# Fitting a nanobody to NirD

How does a nanobody grip a surface where greasy side chains lie among hydroxyls and negative charges? This site on NirD, the small subunit of nitrite reductase, mixes methionine, tryptophan and isoleucine on its strands with loops rich in threonine and acidic residues. A binder has to cover the nonpolar groups without leaving buried polar ones short of partners.

Target sequence: MMKWIDIAEIDEFPSNTSKAVTVEGTKIAVFNLKGEFYAIEDACTHDYKTLTGGAIDGDQVICPWHGARFHIKTGEALSAPAYDPVATFTTRVENGMVQVAWIDE

Starting nanobody: EVQLVESGGGVVQPGGSLRLSCAASGFVFGGKLMSWVRQAPGKGPEWVSWIRWNGKKKFYADSVKGRFTISRDNSKNTLYLQMNSLRPEDTALYYCATDVVSLSELPSSSQGTLVTVSS

Modelled complex:
């Protein structure tokens, strides 16, 4: 069953920042890029450590553990040591709340 | 940009089998949840199955559980649906989708593949 997970009020989510949530054991990083919201799995596909806390360089997040770069909008792995993409999730803003779509088990 | 091309449909007798394919391009396939949706003649669209990006979780509508198997090959950007023990009520246009969205928001870029089950 699909559901929407609340992340933050839009007014409490500054541009060029990220916020993390854990849903059913999956960590999700949500990014505000100039008022557009994007969600990716908060796990580097190289070693599965978190991407939150990594630098945001334009449309890329840099894994703080080994420097792998991922495209925030597409999930693409852009540099070694990561080669597989991270999962991406649909976002929306509803009644001033930033939300991420999730499929329930 | 995003393209999804379904194939493998056809006419089959009840109890028969078909394997559907969905070739994907224009997006990062290995990061997306993929699904199969069907629309029977004169009916609204119905979710059939979906599979997570890494293939580790799969979901099926009750009407197809035990008969249909969803799978994916991320190296080939391809989604599959193995349909066994087909019934006349499985007759529909089958198409794939890249996201978990409401059925009213499905893109029109997919033409689907027709499955007809008739005796």
């Amino acid at each position: 069953m699909m559901k929407w997970i609340d992340i933050a009020e839009i007014d409490e989510f500054p541009s060029n920042t990220s916020k993390a949530v854990t849903v059913e054991g999956t960590k999700i990083a949500v990014f505000n890029l100039k008022g557009e919201f994007y969600a990716i799995e908060d796990a580097c596909t190289h070693d599965y450590k978190t991407l939150t806390g990594g630098a945001i360089d334009g449309d890329q997040v840099i894994c703080p553990w080994h420097g792998a770069r991922f495209h925030i909008k597409t999930g693409e792995a852009l540099s070694a040591p990561a080669y597989d993409p991270v999962a991406t999730f649909t976002t929306r803003v509803e009644n001033g709340m930033v939300q991420v779509a999730w499929i329930d088990e | 940009e995003v393209q999804l091309v379904e194939s493998g449909g056809g006419v089959v007798q009840p109890g028969g089998s078909l394997r559907l394919s969905c070739a994907a391009s224009g997006f990062v396939f290995g990061g997306k949840l993929m699904s199969w949706v069907r629309q029977a003649p004169g009916k609204g669209p119905e979710w059939v199955s979906w599979i997570r990006w890494n293939g580790k979780k799969k979901f099926y509508a009750d009407s197809v559980k035990g008969r249909f198997t969803i799978s994916r090959d991320n190296s080939k950007n391809t989604l599959y649906l193995q349909m066994n023990s087909l019934r006349p009520e499985d007759t529909a246009l089958y198409y794939c989708a890249t996201d978990v969205v409401s059925l009213s928001e499905l893109p029109s870029s997919s033409q689907g593949t027709l499955v007809t089950v008739s005796s």

All structures and outcomes here are computed, not measured, with binding judged from the interfaces of modelled complexes. Residues are numbered sequentially along each chain, not by an antibody scheme. Each round compares one nanobody substitution with the template, the best design so far.

## Round 1: G31M

Would ordering G31M give a better binder than the template?

Result: No, a worse one is predicted.

Binder G31 hydrogen-bonds through its backbone to target T88. With methionine, the complex cannot be modelled reliably. A long side chain may not fit where the two backbones come so close.

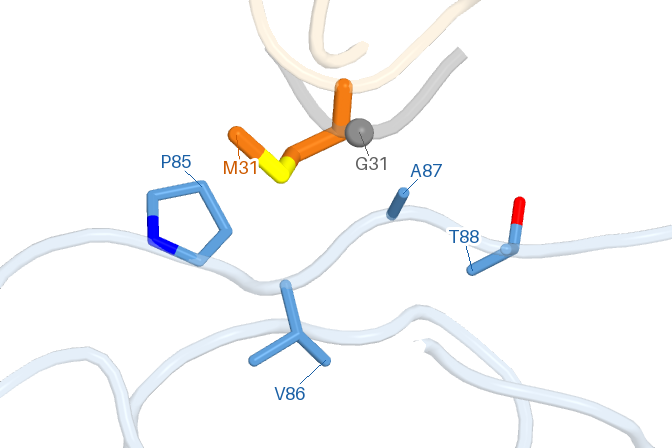
G31M near target A87 and T88, with the old residue gray, the new one orange and the target's residues blue. Dashes in these pictures mark polar contacts in a single prediction; the discussion ignores those that don't recur across predictions.

## Round 2: W50L

Is binding diminished in the W50L variant?

Result: Yes, predicted binding is diminished.

Binder W50 rests against target I103, while the leucine variant finds no dependable placement. Leucine is also hydrophobic, so the breadth of the tryptophan ring probably matters.

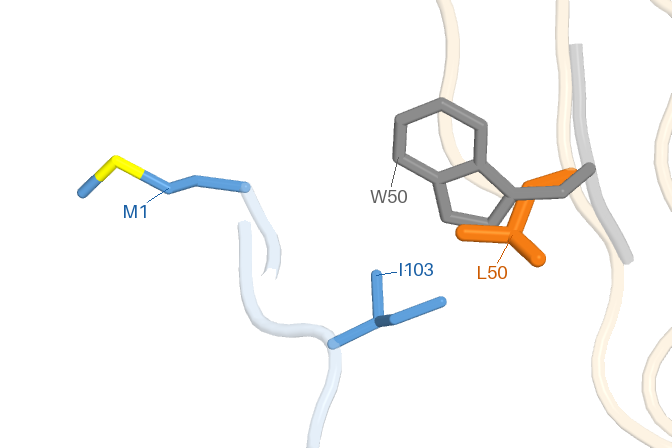
W50L with target M1 and I103.

## Round 3: W53I

Would W53I be expected to raise or lower binding?

Result: Lower it, the prediction says.

Binder W53 lies against target loop residues A87 and F89. Isoleucine leaves the docking uncertain, perhaps because a short, branched chain cannot cover this patch as a flat ring does.

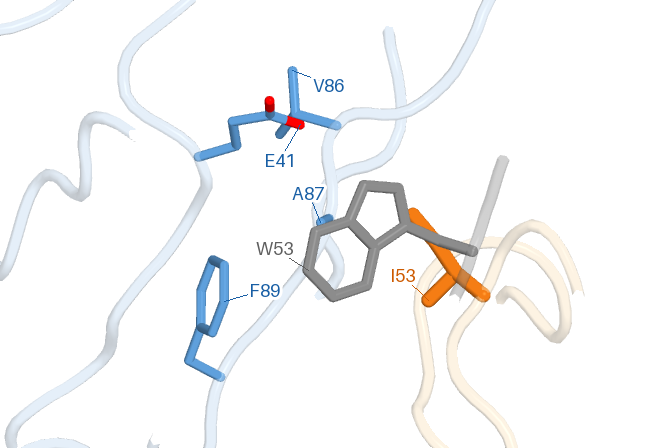
W53I with target A87 and F89.

## Round 4: D99Y

Is D99Y likely to hurt the interaction?

Result: Yes, it is predicted to hurt.

Binder D99 only grazes target T90, yet tyrosine here yields no trustworthy complex. So faint a contact does not explain the loss.

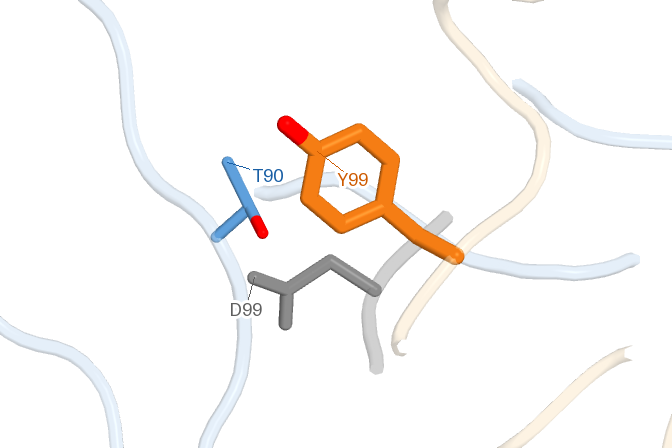
D99Y laid onto the template's pose, near target T90.

## Round 5: K32T

Does K32T improve binding, or is it a liability?

Result: It is a predicted liability.

Binder K32 hydrogen-bonds to target T88, and the variant's position on NirD is unresolved. Threonine can also form hydrogen bonds but may lack lysine's reach.

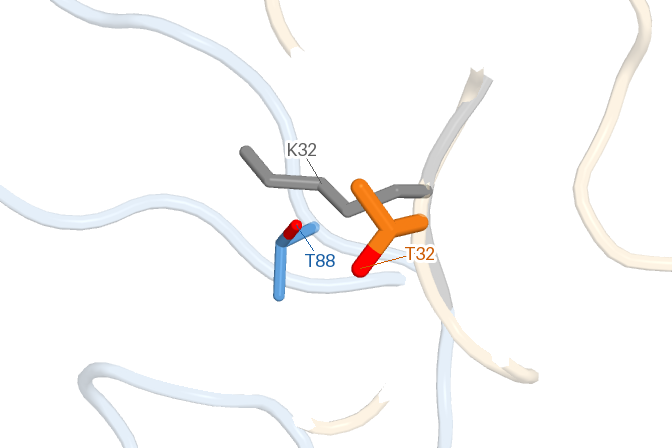
K32T beside target T88.

## Round 6: G31D

Is the G31D variant a stronger binder than the template, or a weaker one?

Result: A weaker one, as modelled.

The backbone bonding between binder G31 and target T88 gives way to an uncertain complex. Aspartate may crowd this close approach, and its charge would be costly to bury.

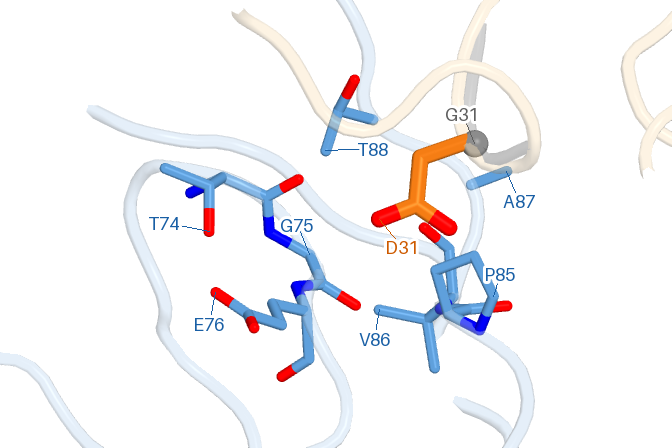
G31D laid onto the template's pose, with target T74, E76 and T88.

## Round 7: R52Q

Would choosing R52Q give a better binder?

Result: No, an equivalent one is predicted.

Binder R52 leans on target W102, whereas glutamine keeps no consistent contact. The arginine's contact and charge therefore seem dispensable. With nothing gained, the template keeps R52.

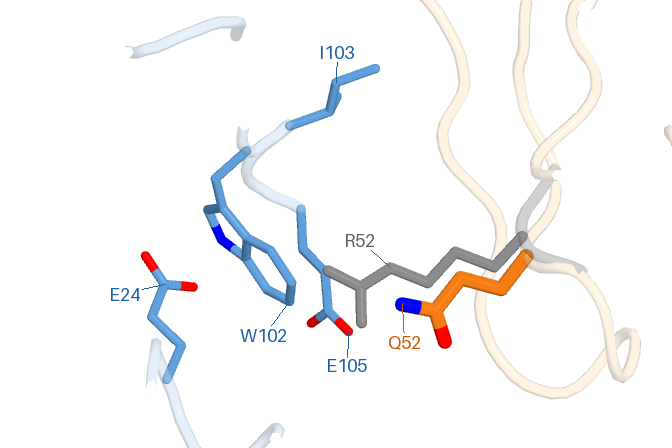
R52Q near target W102 and E105.

## Round 8: F59I

Does F59I diminish binding?

Result: Yes, computed binding falls.

Binder F59 sits against target E105; with isoleucine, no clear arrangement emerges. A flat ring may suit the nonpolar stem of glutamate better than a branched chain does.

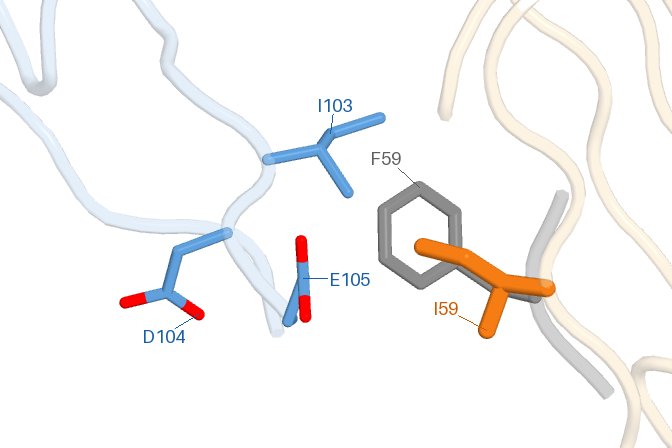
F59I with target I103, D104 and E105.

## Round 9: G31S

Should G31S raise or lower binding relative to the template?

Result: It is expected to raise it.

Binder S31 keeps glycine's backbone-to-backbone hydrogen bond with target T88, though the other bond to T88 goes. It adds a hydrogen bond to the backbone of target T74 and nestles against target A87. Serine seems small enough to fit while offering a useful hydroxyl.

Elsewhere, binder V101 gains contact with target T90, and binder V100 leaves target I103. G31S is carried into the template.

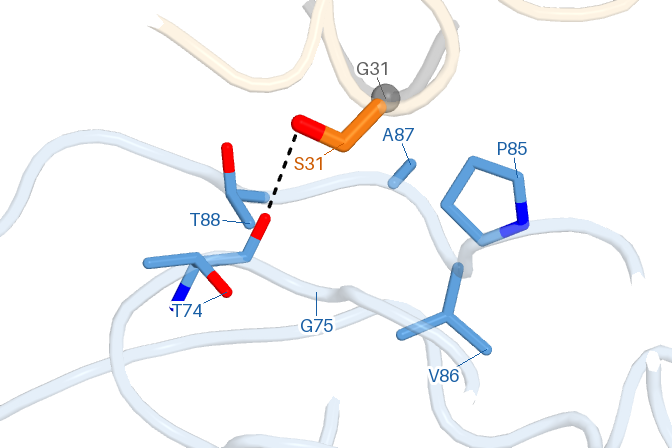
G31S with target T74, A87 and T88.

## Round 10: R52L

Is R52L likely to harm the interaction?

Result: Yes, the modelled interaction suffers.

In the new template, binder R52 hydrogen-bonds to target T26. Leucine cannot do so, and its variant has no reliable docking. The lost bond is a doubtful explanation, however, since glutamine is tolerated in the earlier template without any lasting contact.

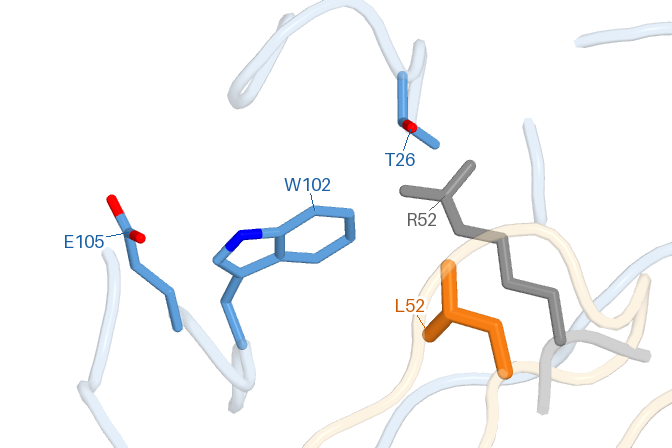
R52L near target T26 and W102.

## Round 11: W53Y

Is W53Y an improvement or a liability?

Result: A severe liability, by prediction.

Binder W53 now hydrogen-bonds to target E41 as well as covering target A87 and F89. Tyrosine leaves the complex unresolved. Being aromatic is apparently not enough, and the size and shape of tryptophan's fused rings may be what count.

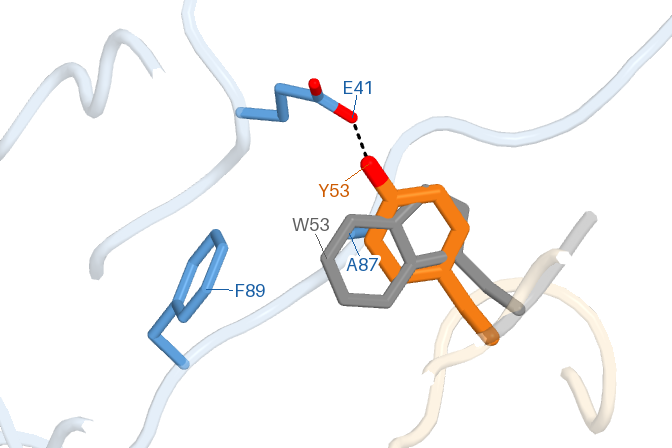
W53Y with target E41, A87 and F89.

## Round 12: S31F

Which better describes the S31F variant, a stronger binder or a weaker one?

Result: A far weaker one is predicted.

Binder S31 fits among target T74, A87 and T88, whereas phenylalanine gives no credible fit. It removes the hydroxyl and adds a bulky ring. Together with the methionine and aspartate results, this suggests there is little spare room.

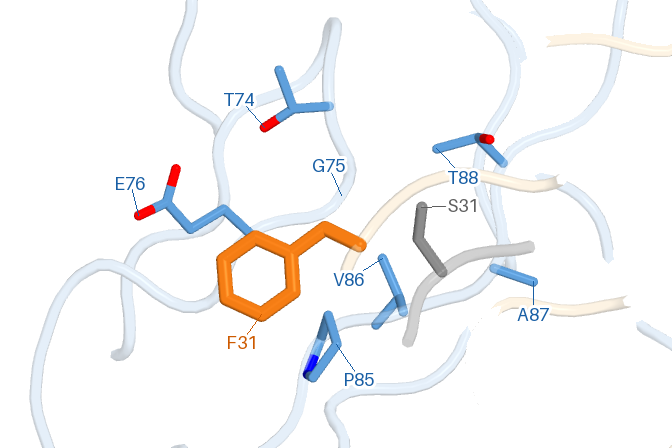
S31F with target T74, P85, A87 and T88.

## Round 13: F59Y

Would ordering F59Y give a better binder?

Result: No, predicted binding is about the same.

Tyrosine only brushes target E105, which binder F59 contacts more fully. Since tyrosine is tolerated and isoleucine is not, the ring appears to be the useful feature. The template keeps F59.

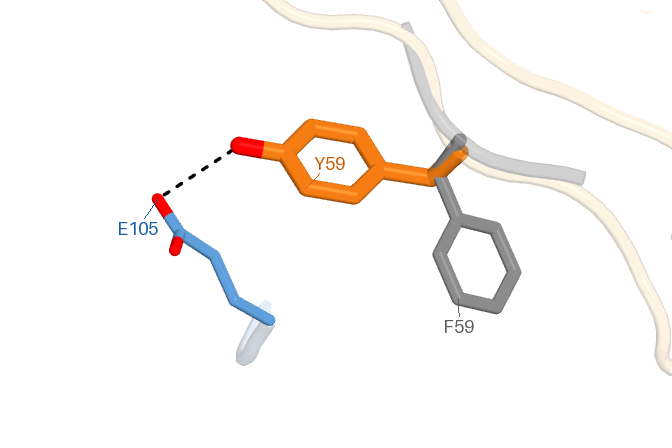
F59Y beside target E105.

## Round 14: R52W

Is binding diminished in the R52W variant?

Result: No, predicted binding is greatly enhanced.

The hydrogen bond from binder R52 to target T26 disappears, and tryptophan makes only glancing contact with target T26 and W102. These contacts do not explain so large a gain. The ring might help shape the binder loop that carries W53, but that is conjecture. R52W joins G31S in the template.

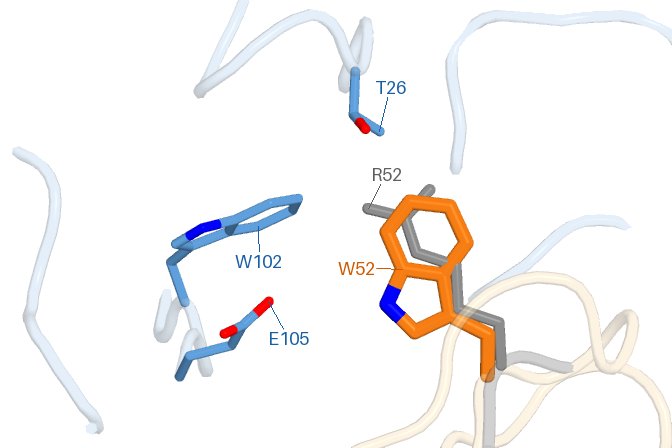
R52W near target T26 and W102.

## Round 15: V101F

Would V101F be expected to raise or lower binding?

Result: Lower it, according to the model.

Binder V101 meets target W4 and T90; phenylalanine keeps T90 but trades W4 for target M2. Elsewhere, the backbone of binder S31 gains a hydrogen bond to target T88, binder W52 settles against target W102, and binder F59 reaches target D104. These additions do not make a better design, possibly because compact valine suits the space beside target W4.

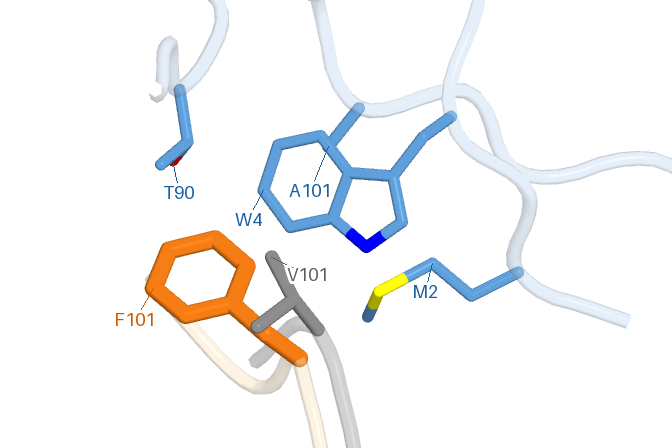
V101F with target M2, W4 and T90.

## Round 16: W53K

Is W53K likely to hurt the interaction?

Result: Yes, it is predicted to hurt badly.

Binder W53 covers target A87 and F89, and the lysine variant cannot be placed with any certainty. A flexible, charged chain is probably a poor cover for this nonpolar patch, even with acidic target E41 nearby.

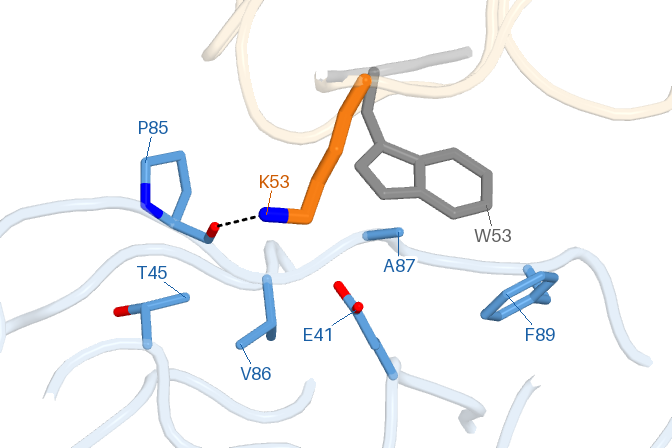
W53K with target E41, A87 and F89.

## Round 17: V28Y

Does V28Y improve binding, or is it a liability?

Result: It is a large predicted liability.

Binder V28 rests against target E76 and P85. Tyrosine keeps contact with E76, hydrogen-bonds to it and reaches target T74, but loses P85. Binder S31 also gains a backbone hydrogen bond to target T88. The nonpolar fit against proline may be worth more than these polar additions, though the contacts hardly account for the size of the drop.

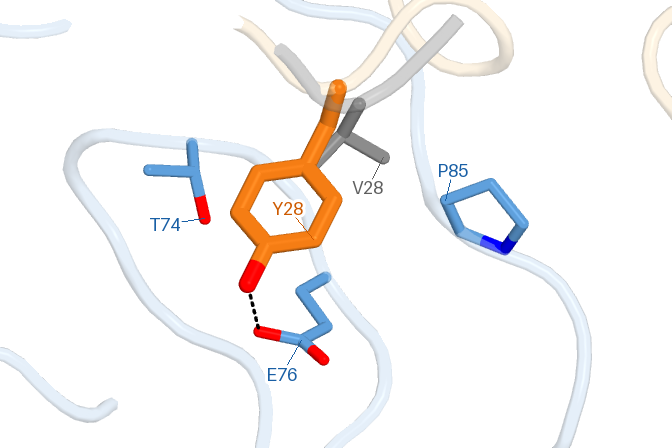
V28Y with target T74, E76 and P85.

## The resulting design

The best design in the series carries G31S and R52W. It is predicted to bind far better than the start, with moderate confidence in the modelled interface.

Final nanobody: EVQLVESGGGVVQPGGSLRLSCAASGFVFGSKLMSWVRQAPGKGPEWVSWIWWNGKKKFYADSVKGRFTISRDNSKNTLYLQMNSLRPEDTALYYCATDVVSLSELPSSSQGTLVTVSS

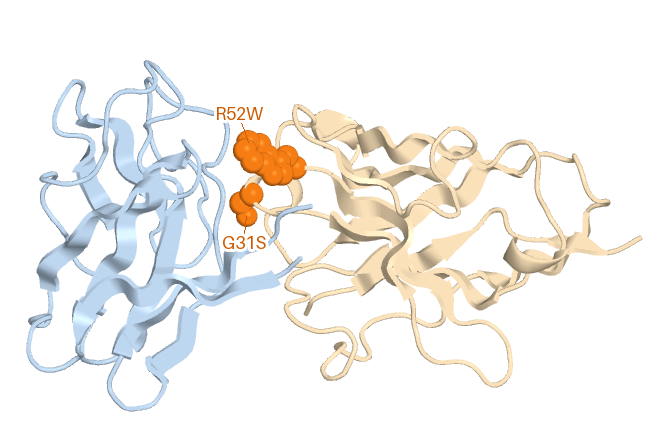
The whole final complex, with NirD pale blue, the nanobody pale orange and its changed side chains, S31 and W52, as orange spheres.

## What this target wants from a binder

The predictions favor a close polar fit around target T88. Binder position 31 does best as serine, which bonds to the backbones of target T74 and T88, while binder K32 supplies a long hydrogen-bonding side chain.

They also favor broad nonpolar cover: binder W53 over target A87 and F89, and binder L33, W47 and W50 around target I103, although positions 33 and 47 are untested. Binder position 59 prefers an aromatic ring beside target E105. Tryptophan is the best residue tried at binder position 52, for reasons its contacts leave open. Compact valines suit binder position 28, against target E76 and P85, and position 101, against target W4 and T90.

In the binder, the predictions argue against side chains larger than serine at 31, bulky rings at 28, 99 and 101, threonine at 32, branched aliphatic replacements at 50, 52 and 59, and giving up W53. Extra contacts alone do not signal better predicted binding.